# Interface replacements in a minibinder against maleate cis-trans isomerase

The starting design was an 89-residue minibinder that lay with its first helix against maleate cis-trans isomerase from unclassified Theionarchaea. All structures and binding effects described here were computed, not measured.

Target sequence: MHLGLIIPSSNTVMEDELTLYVTVHSTRISLKNVDETSLKKMNQELSKAVDLISDCHPDAIVYGCTSGSFIEDVEKILKKNPIPAITTSSAVVSALHTLGAKTVSVATPYTDEINQKEKAFLESKGFTVKDIKGLGLLNNIEIGNQGPEAAYNLAKSLKKADVIFISCTNFKTFDAIYDLEDELSIPVISSNSASLWGAYKAANKKEKIYLGKLLEEYL

Starting binder sequence: GKRVRSYQEEMNLLGLAKNFLILMKRDYRKAKKEGKVKDGLKAVRELEEKNKKEIQKKYPDADKEEFENFLKEEYGENYKENILKKLER

This is the structural model for those sequences.
Amino acid sequence: MHLGLIIPSSNTVMEDELTLYVTVHSTRISLKNVDETSLKKMNQELSKAVDLISDCHPDAIVYGCTSGSFIEDVEKILKKNPIPAITTSSAVVSALHTLGAKTVSVATPYTDEINQKEKAFLESKGFTVKDIKGLGLLNNIEIGNQGPEAAYNLAKSLKKADVIFISCTNFKTFDAIYDLEDELSIPVISSNSASLWGAYKAANKKEKIYLGKLLEEYL
Amino acid sequence: GKRVRSYQEEMNLLGLAKNFLILMKRDYRKAKKEGKVKDGLKAVRELEEKNKKEIQKKYPDADKEEFENFLKEEYGENYKENILKKLER
């Protein structure tokens, strides 16, 4: 499977996690800080990125940003070419529905301000956010430099819910998912595992990937 | 090794190794909970053969010798013992 990936220019993790399972072709959009203004500017450049990645003829396009405030502006642009396209945010919502989640607890690398926006987004989609905890980081390079123990420890500290969601495409998560599910007996998804799952679904392809309940049982 | 792997070949082998390790964790921990593990290293050897066959069914073009050599590079010449340590954690 060939995946076309559009990511913030400071993203250092999503390519590395996804390329373990699929062939990744990527292009980047300028982003220096993870805040609302920088992400809105990134969306203005998205149309050019869609054209560039479409030249690779991927089976699906993923826009690798998890901020909920960008979905409405993004879908129009992503659908300009006849290639299946998803956002990481739409993949997360679809994954939570597929797992039958009503409640979710969220781990993020972010500040409280960004976490409140993510909580509001998930609640607008009908989920109850039982807990949300962050690392208080704003710099995307610093987020990508966190080891997988950071996501593991943070997710373990959450109140139990139907699903645990580890947010951010630049947060290392794949090495934590199995052990968290095994220890907590709760399905665990990340932005990157949901994106991988959503990309296969969008391409109408099936695969069994040993990366938590979502990819093992529902792909 | 006489052959230098491409980046994509290295990523494919690493992905296979991660899948293999997850299967090993699941099967070993189940067997241990059921009281079926008497010798950890013997259990690893038996489960390794089973789970390599499972990986081979899914990825029929994967070279078995190259995958074993990759495991030695990743986990050391005594990779079975190092895998056992991860399973018992």
């Amino acid at each position: 499977m060939h995946l076309g990936l559009i990511i913030p220019s400071s993203n250092t993790v999503m390519e590395d996690e996804l390329t373990l399972y699929v062939t990744v072709h990527s292009t980047r959009i300028s982003l220096k800080n993870v805040d609302e203004t920088s992400l809105k500017k990134m969306n203005q450049e998205l149309s050019k990125a869609v054209d560039l990645i479409s030249d690779c003829h991927p089976d699906a396009i993923v826009y690798g940003c998890t901020s909920g405030s960008f979905i409405e502006d993004v879908e129009k642009i992503l659908k300009k070419n006849p290639i299946p396209a998803i956002t990481t945010s739409s993949a997360v919502v679809s994954a939570l529905h597929t797992l039958g989640a009503k409640t979710v607890s969220v781990a993020t690398p972010y500040t409280d301000e960004i976490n409140q926006k993510e909580k509001a987004f998930l609640e607008s989609k009908g989920f109850t956010v039982k807990d949300i905890k962050g690392l208080g980081l704003l710099n995307n390079i610093e987020i990508g430099n966190q080891g997988p123990e950071a996501a593991y420890n943070l997710a373990k500290s959450l109140k139990k819910a139907d699903v645990i969601f580890i947010s951010c495409t630049n947060f290392k998560t794949f090495d934590a998912i199995y052990d968290l599910e095994d220890e907590l007996s709760i399905p665990v998804i990340s932005s990157n595992s949901a994106s991988l799952w959503g990309a296969y679904k969008a391409a109408n392809k099936k695969e069994k990937i040993y990366l938590g309940k979502l990819l093992e049982e529902y792909l | 090794g006489k052959r230098v792997r491409s980046y994509q070949e290295e990523m494919n082998l690493l992905g296979l190794a991660k899948n293999f390790l997850i299967l090993m964790k699941r099967d070993y921990r189940k067997a241990k909970k059921e009281g079926k593990v008497k010798d950890g290293l013997k259990a690893v050897r038996e489960l390794e053969e089973k789970n390599k066959k499972e990986i081979q069914k899914k990825y029929p073009d994967a070279d078995k010798e190259e995958f074993e050599n990759f495991l030695k590079e990743e986990y050391g010449e005594n990779y079975k013992e190092n895998i056992l340590k991860k399973l018992e954690r």

Along helix 1, binder M11, L14 and K18 rested against target T19 or L20, while binder N19, I22, L23 and K25 covered the target tyrosines Y178 and Y210. Binder K18, K25, R26 and R29 formed salt bridges with an acidic patch comprising target D175, D179, D182 and E216. From helix 2, binder K58 reached target E207 and K208.

Each round made replacements in the incumbent, the best binder so far.

## 1. N19W+Y59R

Binder N19 lay against target Y210, and Y59, in a binder loop, grazed target E207. The variant was predicted to bind far less avidly than the incumbent. No reliable pose emerged. Tryptophan may have been too bulky beside target Y210, although the two replacements were not separated.

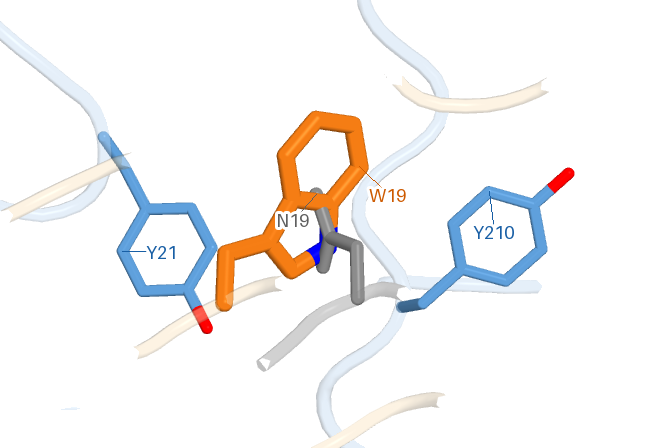
N19W beside target Y21 and Y210, with the old side chain gray, the new one orange and target residues blue. Each close-up shows one of several predicted models, with close polar atoms joined by dashes; the text counts only contacts that most of the models share.

## 2. G15F

G15, in binder helix 1, made only glancing contact with target L20. The binder bearing G15F was modelled to engage far less tightly and could not be placed with confidence. The helix probably passed too close to the target here to accommodate a phenyl ring.

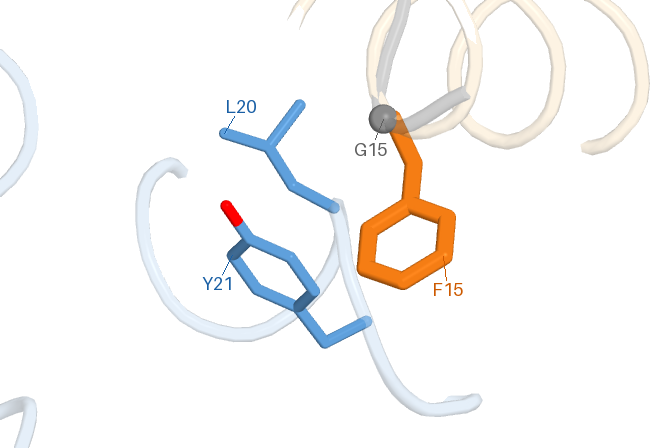
G15F laid onto the earlier design's pose, near target L20 and Y21.

## 3. Y59F

This replacement removed the hydroxyl from the binder loop tyrosine that brushed target E207. Predicted binding hardly moved, and the starting design remained the incumbent. F59 held no persistent contact, suggesting that the hydroxyl had contributed little.

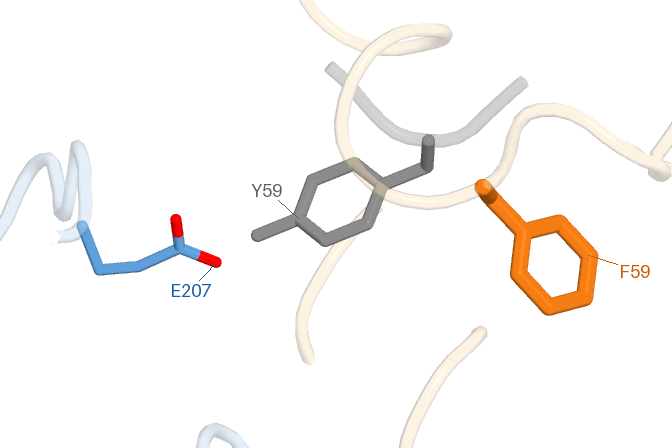
Y59F near target E207.

## 4. M11R+I22Y

In helix 1, M11 touched target T19, and I22 sat against target Y178 and Y210. The computed verdict was a large gain, and the variant became the incumbent.

R11 lay against target D16 and L20 and hydrogen-bonded to target T19 and the D16 backbone. Binder Y22 kept both tyrosine contacts, reached target L211 and E216, and hydrogen-bonded to target E216 and the G212 backbone. Binder K33 also gained a salt bridge to target D182. Both new side chains combined packing with hydrogen bonding, a plausible source of the gain, but neither could be credited alone.

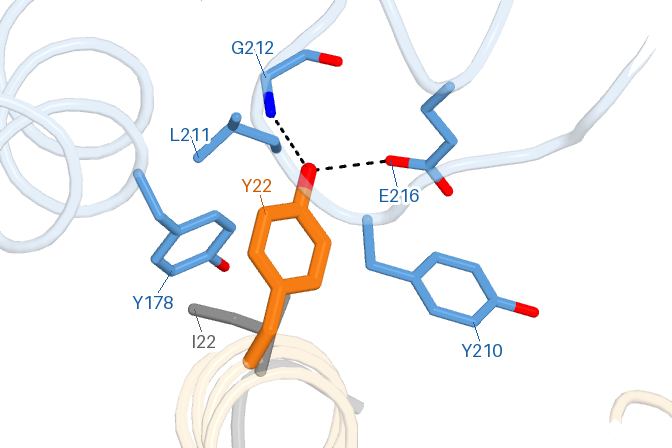
I22Y among target Y178, Y210, L211, G212 and E216.

## 5. N19D

Binder N19, still against target Y210, was exchanged for an acid of similar size. The predicted change in binding was a decrease. D19 kept that contact, but binder R11 lost its hold on target D16, and Y22 no longer packed against target E216. A short carboxylate without a partner may have shifted the helix.

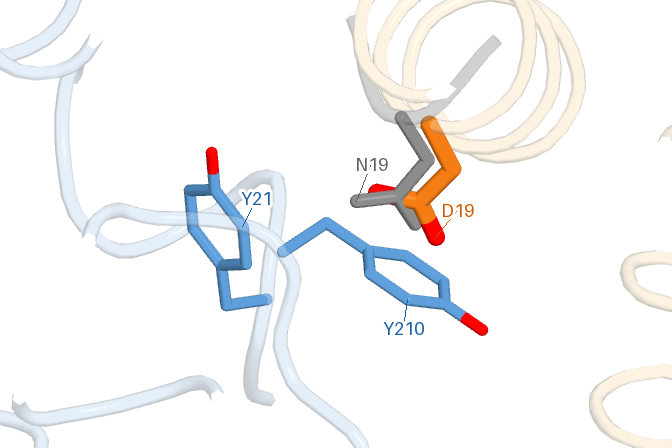
N19D beside target Y21 and Y210.

## 6. K18N+L23I

In helix 1, K18 touched target L20 and paired with target D175, while L23 rested on target Y210. The variant was expected to bind less avidly than the incumbent. I23 preserved its contact, but N18 only skimmed target L20 and Y21, and binder K58 lost its bridge to target E207. The two missing salt bridges offered a likely explanation, though L23I may have shared responsibility.

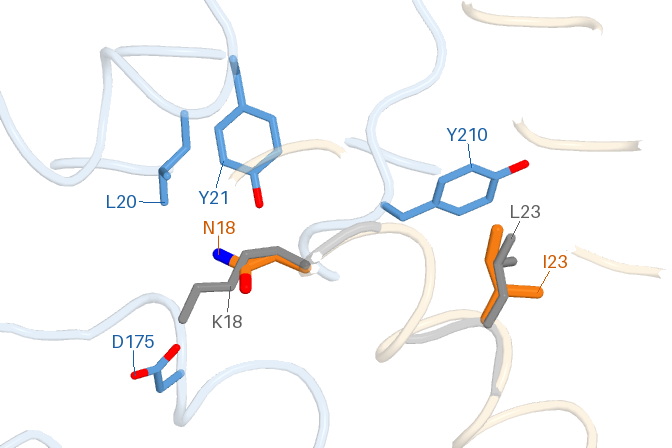
K18N+L23I with target L20, Y21, D175 and Y210.

## 7. Q8I+K33F

Toward opposite ends of helix 1, Q8 had no lasting contact and K33 paired with target D182. The binder bearing both replacements was predicted to engage far less tightly. It had no dependable pose. Phenylalanine could not have kept the salt bridge, but the contacts did not explain so large a loss.

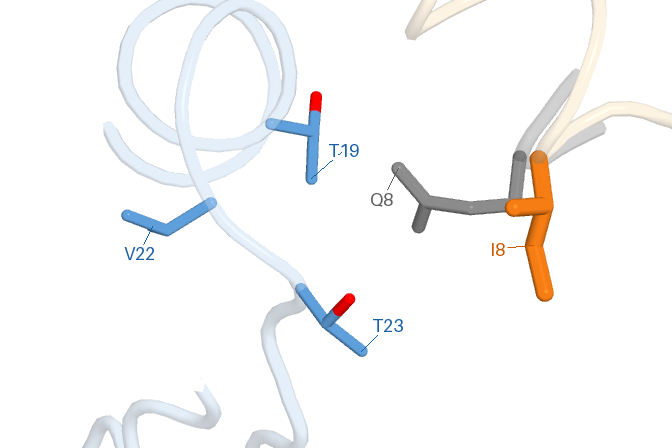
Q8I laid onto the earlier design's pose, near target T19, V22 and T23.

## 8. K18N+R26W

Binder K18 contacted target L20 and D175. Binder R26 bridged to target E216 and met target Y178 through packing and a backbone hydrogen bond. Together, the replacements pushed modelled binding sharply downward. No convincing pose remained, perhaps because two positive charges facing the acidic patch were removed as a bulky ring was added.

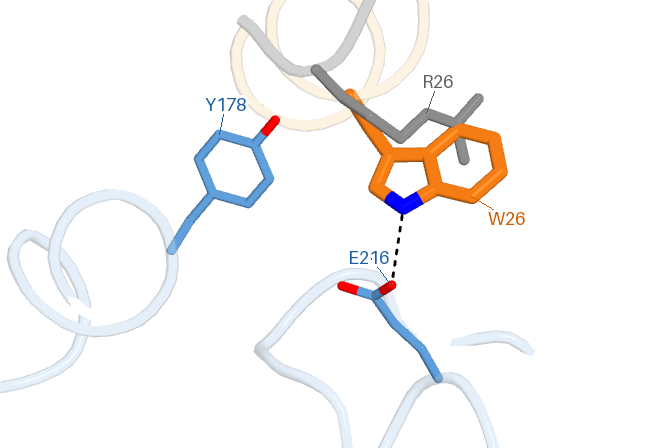
R26W beside target Y178 and E216.

## 9. N19M+E74K

Binder N19 touched target Y210, whereas E74, in binder helix 3, had no stable contact. The computed verdict was neutral, and the incumbent stayed. M19 reached target Y21 as well as Y210, suggesting that extra packing alone brought little, unless E74K offset it.

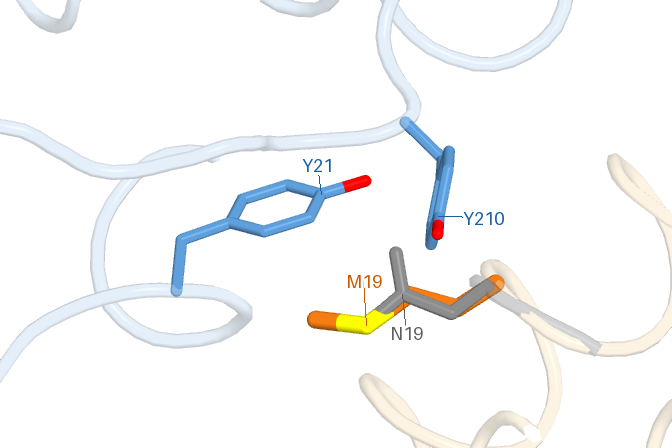
N19M beside target Y21 and Y210.

## 10. N19E

The binder asparagine against target Y210 was replaced by glutamate. Predicted binding increased, and N19E was carried forward. E19 lay against target Y21 and Y210 and hydrogen-bonded to the Y210 backbone. Its advantage probably came from combining reach, which aspartate lacked, with a polar tip, which methionine lacked.

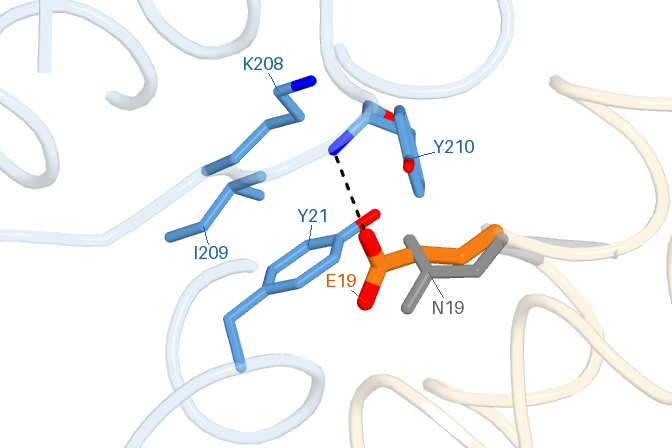
N19E with target Y21, K208, I209 and Y210.

## 11. K42E

This replacement reversed the charge of K42, a helix 2 residue with no sustained target contact. The variant was predicted to bind about as well as the incumbent and was not retained. E42 likewise found no partner, consistent with a position outside the interface.

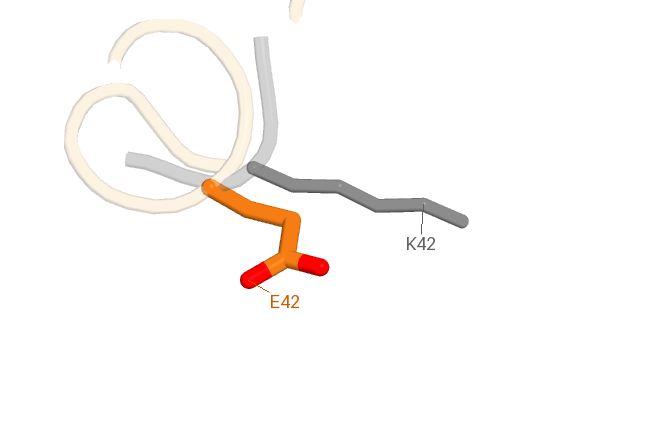
K42E, with no target residue close enough to be drawn.

## 12. E19Q+Y59M

Binder E19 contacted target Y21 and Y210, while Y59 by now had no regular partner. The binder bearing E19Q+Y59M was modelled to engage more tightly and became the incumbent.

Q19 preserved the packing and backbone hydrogen bond, M59 made no steady contact, and binder I55 newly settled against target Y210. A neutral amide may be easier to bury than a carboxylate, or the loop replacement may have let helix 2 move closer. The round did not distinguish these explanations.

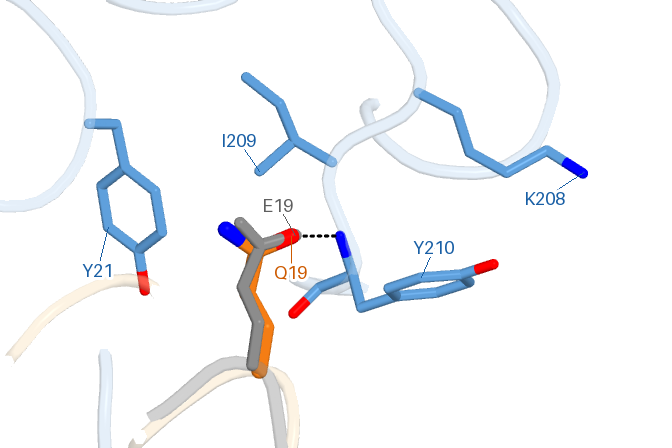
E19Q with target Y21, K208, I209 and Y210.

## 13. N12Y+R26I

In helix 1, N12 lightly touched target T19 and L20, and R26 engaged target Y178 and E216. The pair pushed predicted binding downward. Y12 found no stable contact, and I26 kept both interactions with target Y178 but lacked the salt bridge. As in round 8, this suggested a role for the arginine's charge without isolating it.

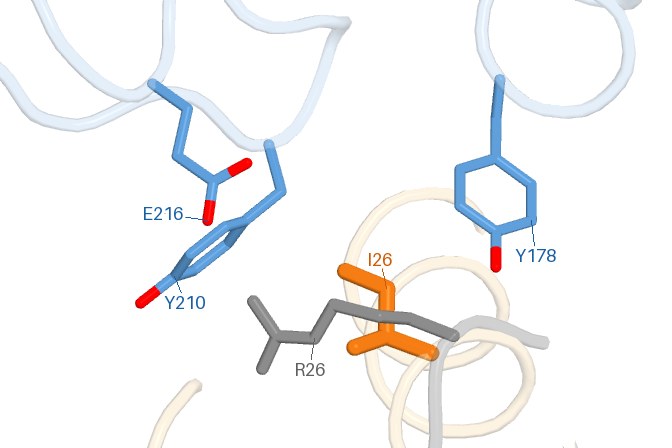
R26I near target Y178, Y210 and E216.

## 14. Q8R+Q19V

Binder Q8 now grazed target T19, V22 and T23, while binder Q19 engaged target Y21 and Y210. The computed verdict was a loss.

R8 hydrogen-bonded to the target T19 backbone, but binder V19 retained only the packing against target Y210. Binder R11 lost its salt bridge to target D16 and its packing with target T19, and Y22 its packing with target G212. Short, nonpolar valine was a plausible cause, although R8 might also have disturbed nearby R11.

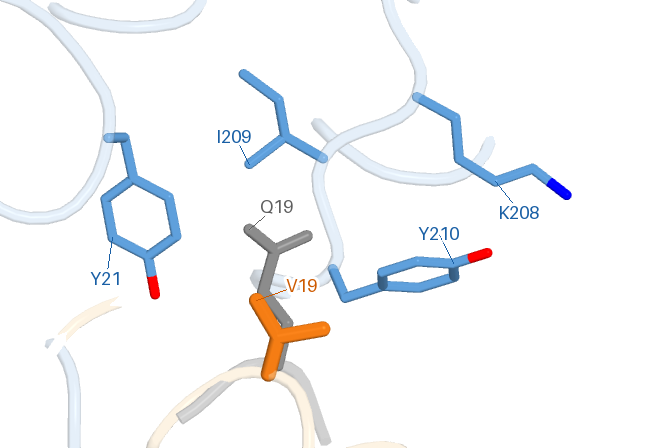
Q19V with target Y21, K208, I209 and Y210.

## 15. E54M+K58D

In helix 2, E54 hydrogen-bonded to target Y210, and K58 bonded to target E207 and the K208 backbone. The expected change in binding was a decrease. M54 scarcely reached target Y210, and D58 had no persistent contact. The loss probably reflected the missing polar bonds, possibly compounded by repulsion from target E207.

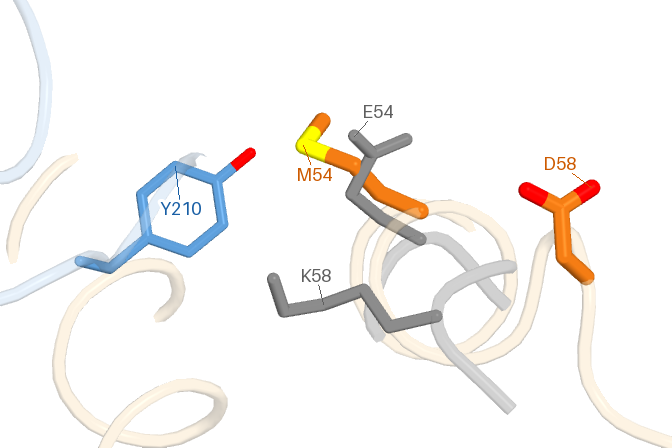
E54M+K58D near target Y210, with the old binder laid onto the new pose.

## Final design and target preferences

The best design came from round 12 and differed from the start by M11R+N19Q+I22Y+Y59M. It was predicted to bind far better than the starting design, with a confidently modelled interface.

Final binder sequence: GKRVRSYQEERNLLGLAKQFLYLMKRDYRKAKKEGKVKDGLKAVRELEEKNKKEIQKKMPDADKEEFENFLKEEYGENYKENILKKLER

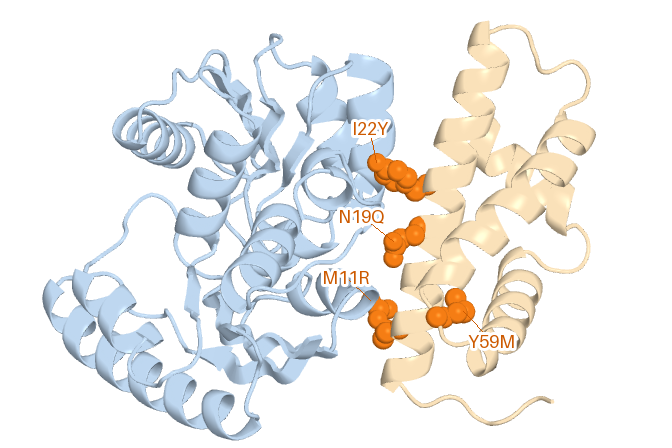
The final complex, with the target pale blue, the binder pale orange and side chains that differ from the start as orange spheres.

The predictions favored a helix whose side chains both packed and hydrogen-bonded. Arginine at binder position 11 served target D16, T19 and L20, and tyrosine at 22 spanned target Y178 and Y210 to reach G212 and E216, though these two were tested only together. Position 19 suited glutamate or glutamine, long and polar enough to bond to the target Y210 backbone. Binder L14, L23 and I55 supplied hydrophobic contact with target L20 or Y210.

The predictions also favored keeping basic residues at binder positions 18, 25, 26, 29 and 33 opposite the acidic patch, with E54 and K58 anchoring helix 2. That evidence came from contacts and paired replacements, and positions 25 and 29 were never varied. They disfavored a bulky ring at position 15, aspartate at 19, the pairs placing tryptophan or valine there, and every variant that replaced a salt-bridging lysine or arginine.